Nanobody mutations against RnfG

The target is the predicted NADH:ubiquinone oxidoreductase subunit RnfG from Fusobacterium necrogenes.

Target sequence: MKKILFMMAVLSVVAISAEVKEGVGKGYKGDIKLGVEVEGDKIVDIKVLECKESANIGGKALPKLIEQALVKQSADIDNVAGASRTSKGFKEALNNALGK

Starting nanobody, numbered sequentially along the chain: QVQLQESGGGLVQAGGSLRLSCTASGRTSGILHMGWFRQAPGKEREFVATVSISDGSTDYADSVKGRFTISRDNAKNTVYLQMNSLKPEDTAVYYCAALVRLGGNPLELRRYWGQGTQVTVSS

Predicted starting complex, target first:
Amino acid sequence: MKKILFMMAVLSVVAISAEVKEGVGKGYKGDIKLGVEVEGDKIVDIKVLECKESANIGGKALPKLIEQALVKQSADIDNVAGASRTSKGFKEALNNALGK
Amino acid sequence: QVQLQESGGGLVQAGGSLRLSCTASGRTSGILHMGWFRQAPGKEREFVATVSISDGSTDYADSVKGRFTISRDNAKNTVYLQMNSLKPEDTAVYYCAALVRLGGNPLELRRYWGQGTQVTVSS
Repeated sequence: MKKILFMMAVLSVVAISAEVKEGVGKGYKGDIKLGVEVEGDKIVDIKVLECKESANIGGKALPKLIEQALVKQSADIDNVAGASRTSKGFKEALNNALGK
Repeated sequence: QVQLQESGGGLVQAGGSLRLSCTASGRTSGILHMGWFRQAPGKEREFVATVSISDGSTDYADSVKGRFTISRDNAKNTVYLQMNSLKPEDTAVYYCAALVRLGGNPLELRRYWGQGTQVTVSS
């Protein structure tokens, strides 16, 4: 009796805590697709699922954008200098994933 | 991988002050930022303040500028939030958060959260 109830409570907690939301935005050379891992309303990880941006734009801009978004928990972040279209596409993808 | 322990929450009169602390433990060498969020009943979690661990730069929500100060003690892996001129609207659960780089890949970042500490400001 007690063991069954305890196991059900543990499973309920685990089932509520993890979710990955996908979002798409239009960058400079094509779409930017993000996988956004959330725990409730907390953003814990942002993965790049698809990106057609160049290495000098995407390779330099995306890490900075991800860092800012994770720090602020929001797409309300600064553009990366020289990568304004990539930055816009990232923000659009993040907002799209978050339902905003 | 990283554990965050908050302290310093409590009950305080409007106009008073509190100081929150957050100590990071575990794999702390990759921490890039530490900061604070808050969530009042029935509202979304909101950003309060952050500090960069490497260069000490700070950022604040407009609602707390001039009243709250974030600071760091890198030797203790601890950040502080000094909260002055407290208002009833500052009543919330305050969460410490850390942003950690997990390895050499700059895309491999993870956000860690504390359990939260209650701050209640009575009128």

Every structure and every effect on binding described here is predicted by computation, and none is measured.

What does D59T do in the binder's CDR2? Predicted affinity falls sharply. D59 forms a salt bridge with target K72, whereas the neutral threonine makes no lasting contact with the target. Losing the charge pair is the likely cost. The starting design remains the template, the best design so far and the one on which each variant is built.

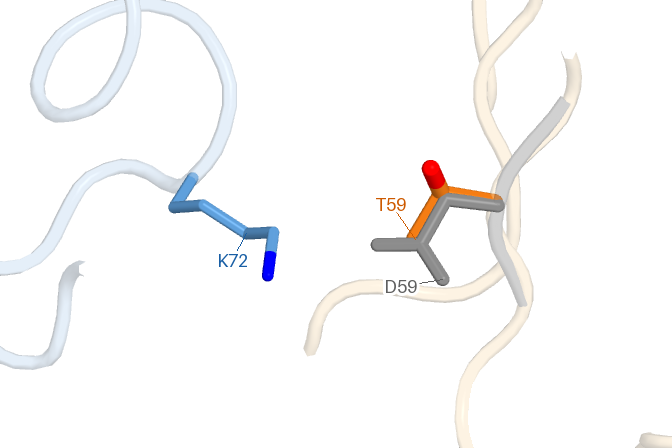
D59T beside target K72, with the old binder laid onto the new pose, the old side chain in gray, the new one in orange and the target residue in blue. Here and below, any dashes link polar atoms that lie close in one sampled model; the text follows the consensus of the predictions, so the two can differ.

How does G30S in CDR1 fare? It is predicted to be tolerated, with no clear gain. Neither the glycine nor the serine holds a contact with the target, which may be why a small added side chain matters so little. The template keeps G30.

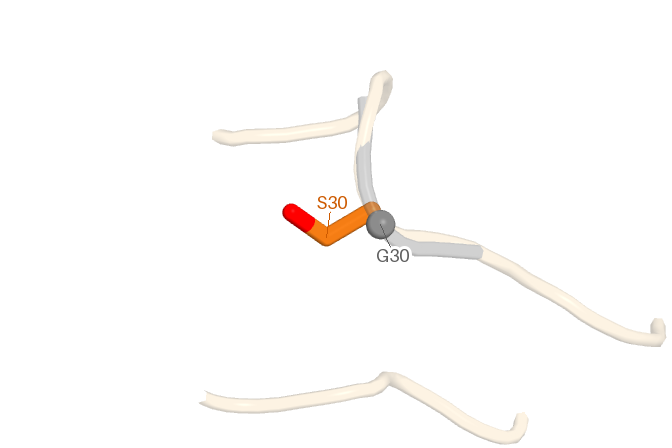
G30S, with no target residue close enough to be drawn.

What follows from L99F in CDR3? This mutation is predicted to be very damaging. L99 rests against target E67 and L70, both in a helix. The variant cannot be placed on the target reliably, so its contacts are unknown, but a rigid ring may fit poorly in the space that leucine fills.

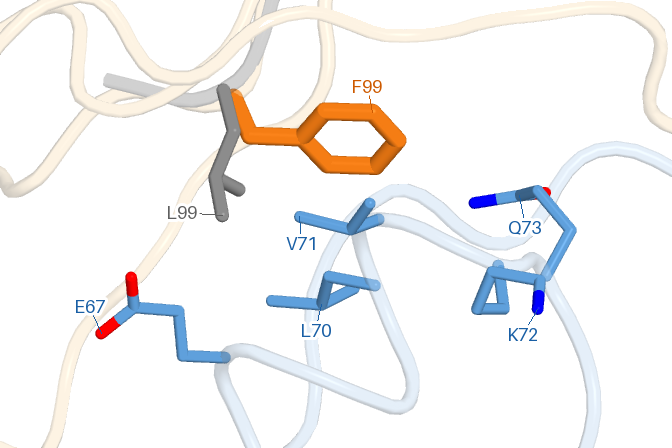
L99F laid onto the earlier design's pose, with target E67, L70, V71, K72 and Q73.

Does L32F in CDR1 change anything? It is expected to hurt binding. L32 only grazes target E67, while the larger phenylalanine lies against it. The added contact brings no benefit, perhaps because a nonpolar ring is a poor neighbor for a charged carboxylate.

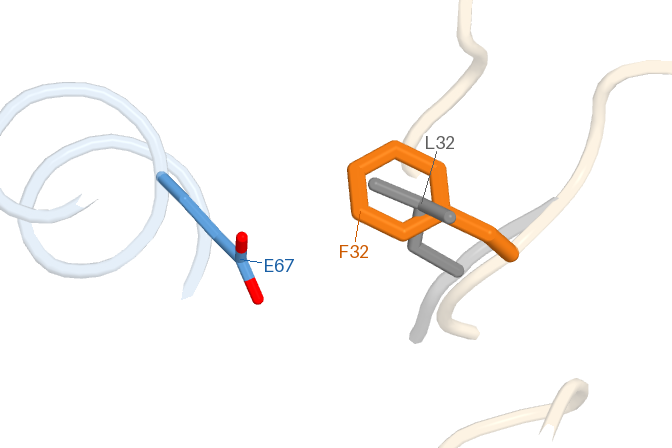
L32F beside target E67.

What is the effect of G103S in CDR3? Predicted affinity rises, and this variant becomes the template. Neither residue engages the target steadily, so contacts do not explain the gain. One possibility is that serine, being less flexible than glycine, helps the loop hold its binding shape.

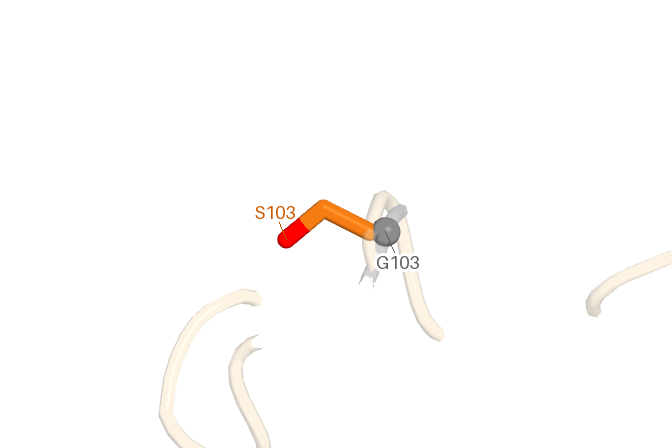
G103S, with no target residue near enough to show.

How does D59T behave with S103 in place? It is predicted to weaken binding, though by less than before. The salt bridge from D59 to target K72 gives way to a glancing touch from threonine. Two losses on different templates suggest that the negative charge matters, and D59 stays.

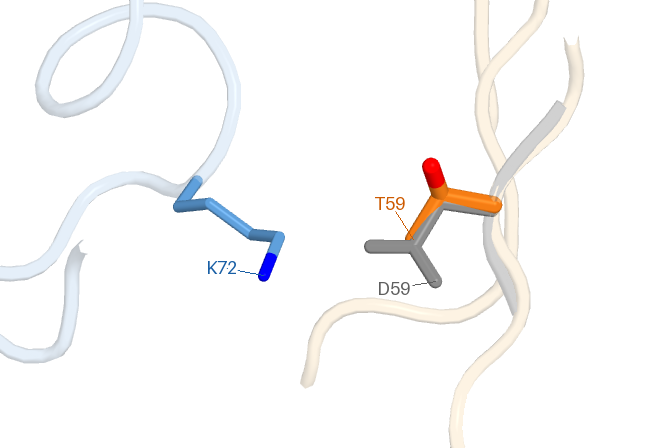
D59T beside target K72.

What happens with L32K in CDR1? Predicted affinity is essentially unchanged. Where leucine hardly reaches target E67, lysine forms a salt bridge with it. The attraction may only just repay the cost of drawing both charges away from water and restraining a long side chain. The mutation is not carried forward.

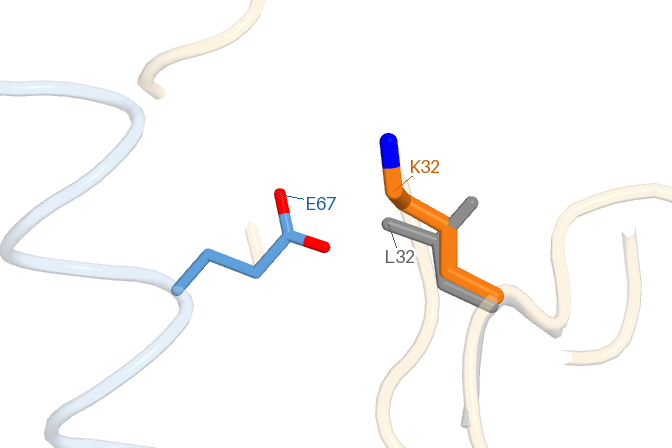
L32K beside target E67.

What does R111F do in CDR3? It is predicted to strengthen binding, and it joins G103S in the template. R111 lies against target V44, L70 and V71 and forms hydrogen bonds to the backbone of the last two. Phenylalanine gives up those bonds but keeps all three packing partners, adds target Q73, and preserves the backbone-to-backbone hydrogen bond with V44. Binder L99 also gains a contact with target V71. This largely nonpolar patch may suit the ring better than it suits a charged arginine.

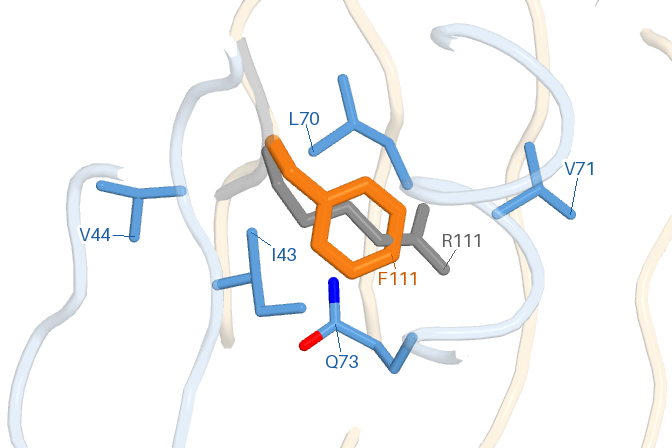
R111F among target I43, V44, L70, V71 and Q73.

How about Y112A, one position along CDR3? Predicted affinity drops steeply, so the template keeps its tyrosine. Neither residue has a stable contact with the target, yet in the variant the binder's framework residue F47 loses its packing against target K72. The effect seems indirect, and the tyrosine may support the shape of the nanobody's binding surface.

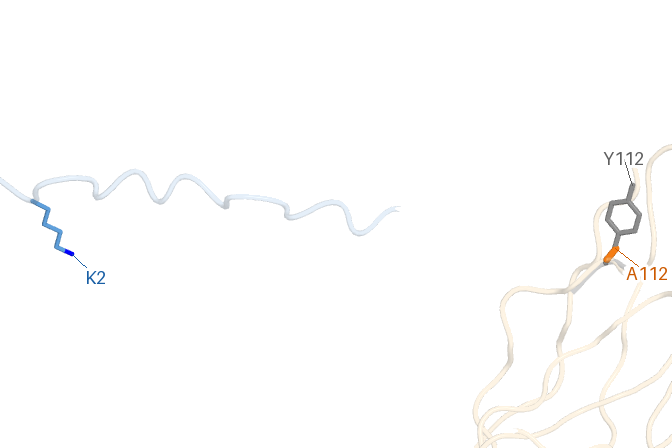
Y112A, shown with target K2.

What comes of L99H? It is expected to hurt binding badly. In the current template, L99 nestles against target E67, L70 and V71. With histidine, no dependable arrangement of the complex emerges, so there are no new contacts to compare. A polar ring is plausibly a poor match for this spot in both shape and chemistry.

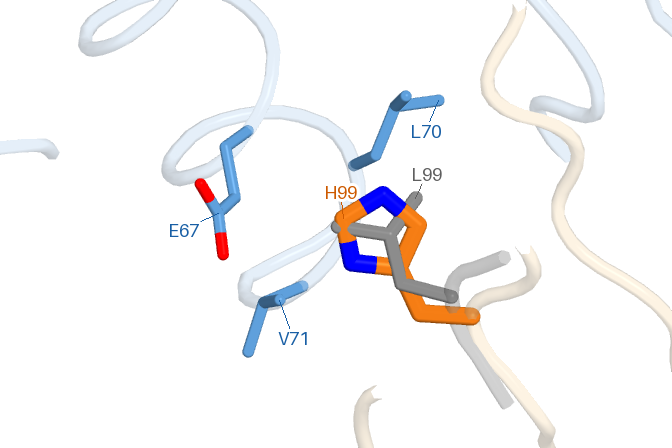
L99H, shown with target E67, L70 and V71.

Where does Y112L leave the design? It is predicted to weaken binding, though less severely than alanine does. Like tyrosine, leucine makes no persistent contact with the target. If the position has a structural role, leucine's bulk may replace part of what the ring provides. Y112 is retained.

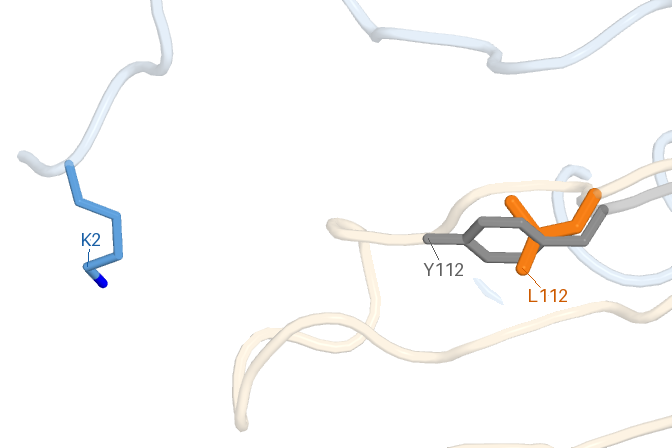
Y112L, shown with target K2.

What does F111P bring? It is predicted to be tolerated, performing about as well as the template, which keeps F111. Phenylalanine touches target V44, L70, V71 and Q73, while proline touches only V44 and, having no amide hydrogen, loses the backbone hydrogen bond to it. Binder P106 and L107 also lose their contacts with target P63 and L62, respectively. The contacts do not explain why so many losses cost so little, though proline's rigidity might compensate.

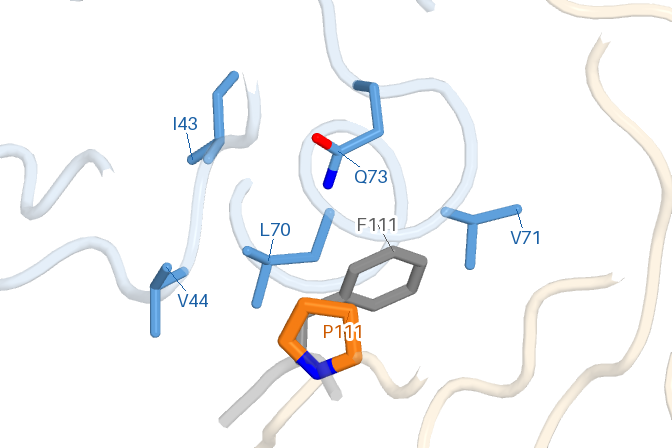
F111P among target I43, V44, L70, V71 and Q73.

How does R110N in CDR3 turn out? The mutation is predicted to be highly damaging and is not kept. R110 forms a salt bridge with target E37 and leans on target V44, both in strands. The shorter, uncharged asparagine only brushes target V44 and D45. Arginine's charge and reach probably both contribute, although this variant cannot separate them.

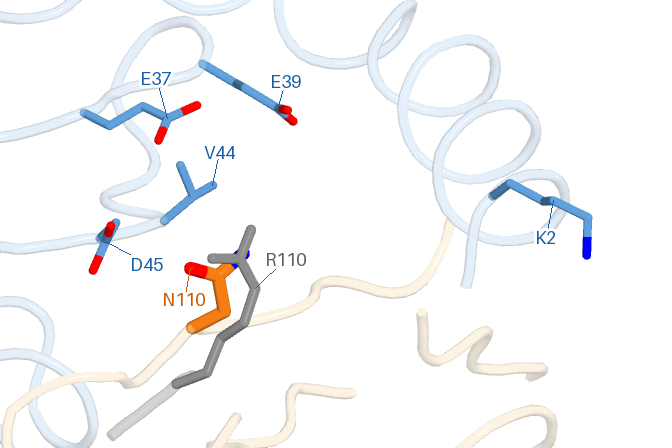
R110N, shown with target K2, E37, E39, V44 and D45.

What about F111I? Predicted affinity falls a long way. Isoleucine preserves the backbone hydrogen bond with target V44, but of phenylalanine's four packing partners it keeps only L70. Binder L109 picks up target I66 without rescuing the variant. Since proline sheds contacts too and is tolerated, lost packing is unlikely to be the whole reason. Isoleucine's branch next to the backbone may also sit awkwardly here.

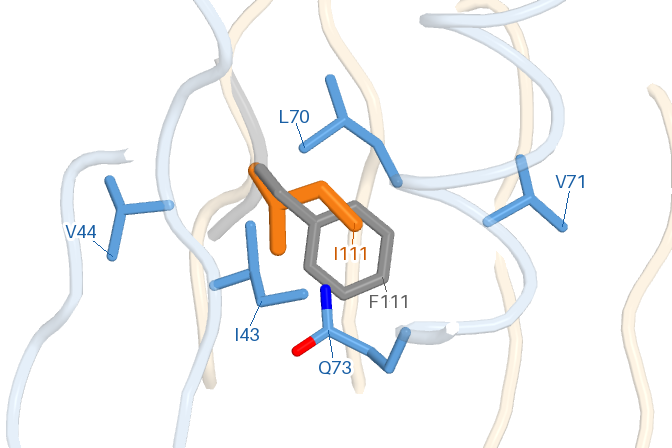
F111I among target I43, V44, L70, V71 and Q73.

What is the result of L109Y in CDR3? It is predicted to weaken binding greatly. L109 sits against target E67 and L70. Tyrosine keeps both, reaches target I66 and adds a hydrogen bond to E67. Elsewhere, however, binder P106 loses target P63, binder L107 loses target L62, and binder F111 loses target V71. The larger side chain seems to win its own contacts by displacing its neighbors in the loop, and L109 stays.

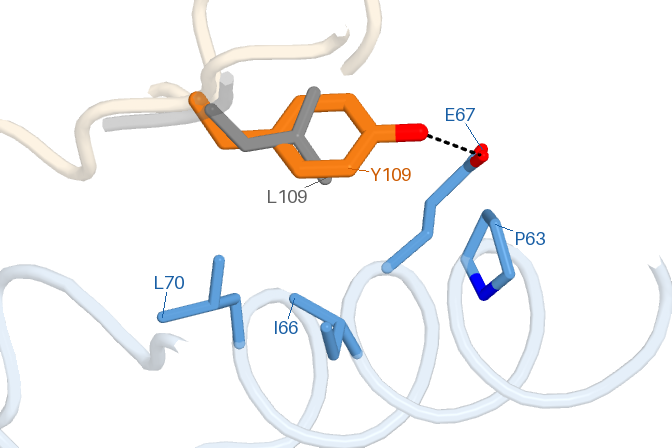
L109Y beside target P63, I66, E67 and L70.

Does Y112S make a difference? It brings a large fall in predicted affinity. Neither tyrosine nor serine holds on to the target, so direct contacts again offer no explanation. With serine and alanine costing more than leucine, the position appears to need bulk, and a hydroxyl group alone does not stand in for tyrosine.

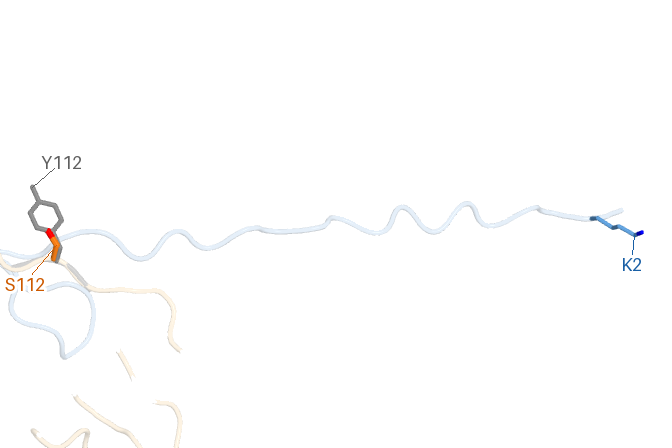
Y112S, shown with target K2.

How does L99M compare with the template? It is expected to hurt binding severely. Methionine touches the same target residues as leucine, E67, L70 and V71, but binder F47 loses its contact with target K72. Taken with the phenylalanine and histidine variants, this suggests that the site depends on leucine's compact, branched shape as well as its nonpolar character.

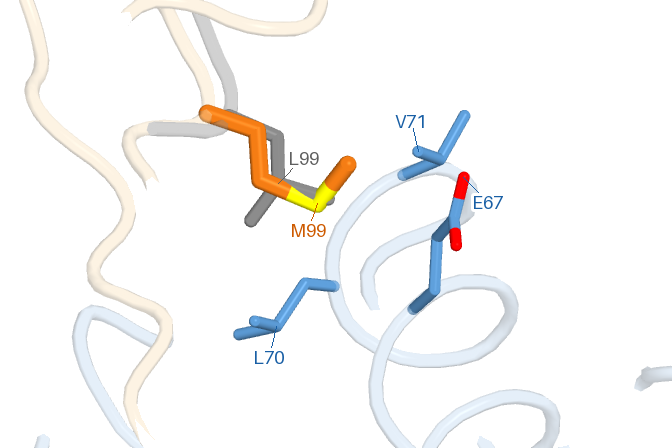
L99M beside target E67, L70 and V71.

Which design comes out best overall? It is the template carrying G103S and R111F. It is predicted to bind far better than the starting nanobody, and its interface is modelled with confidence.

Final sequence: QVQLQESGGGLVQAGGSLRLSCTASGRTSGILHMGWFRQAPGKEREFVATVSISDGSTDYADSVKGRFTISRDNAKNTVYLQMNSLKPEDTAVYYCAALVRLSGNPLELRFYWGQGTQVTVSS

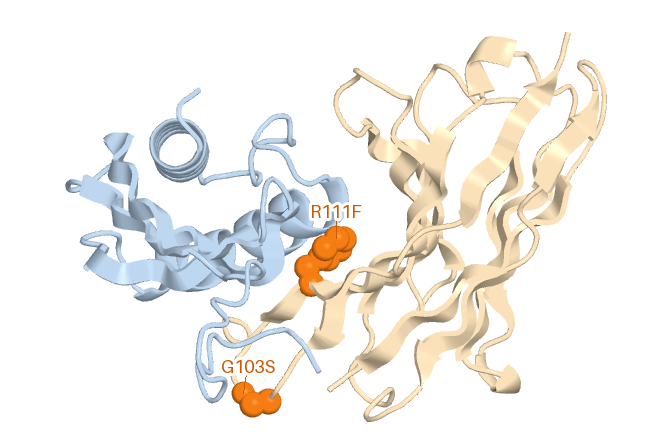
The whole final complex, with the target in pale blue, the binder in pale orange and the side chains that differ from the start as orange spheres.

What does this target want from a binder? The predictions favor closely fitted nonpolar side chains on the target surface formed by V44, E67, L70 and V71: leucines at binder positions 99 and 109, and phenylalanine at 111, where proline is also tolerated. Around that patch they favor complementary charges, with binder D59 facing target K72 and binder R110 facing target E37. Away from direct contact, they prefer serine to glycine at 103 and a bulky residue at 112, where tyrosine is the best of those tried.

Other binder residues share the modelled interface but are untested. H33 meets target E67 and V71, T50 meets V71, and P106 and L107 together cover L62 and P63. From the framework, F37, F47 and W113 lie across target K42, K72 and Q73, and R45 pairs with target D41.

The predictions argue against neutralizing binder positions 59 or 110, shrinking 112, placing aromatic rings at 32, 99 or 109, and using methionine at 99 or isoleucine at 111. They also caution against judging a mutation by its new contacts alone, since the added salt bridge at 32 brings no predicted gain and the added hydrogen bond at 109 comes with a large predicted loss.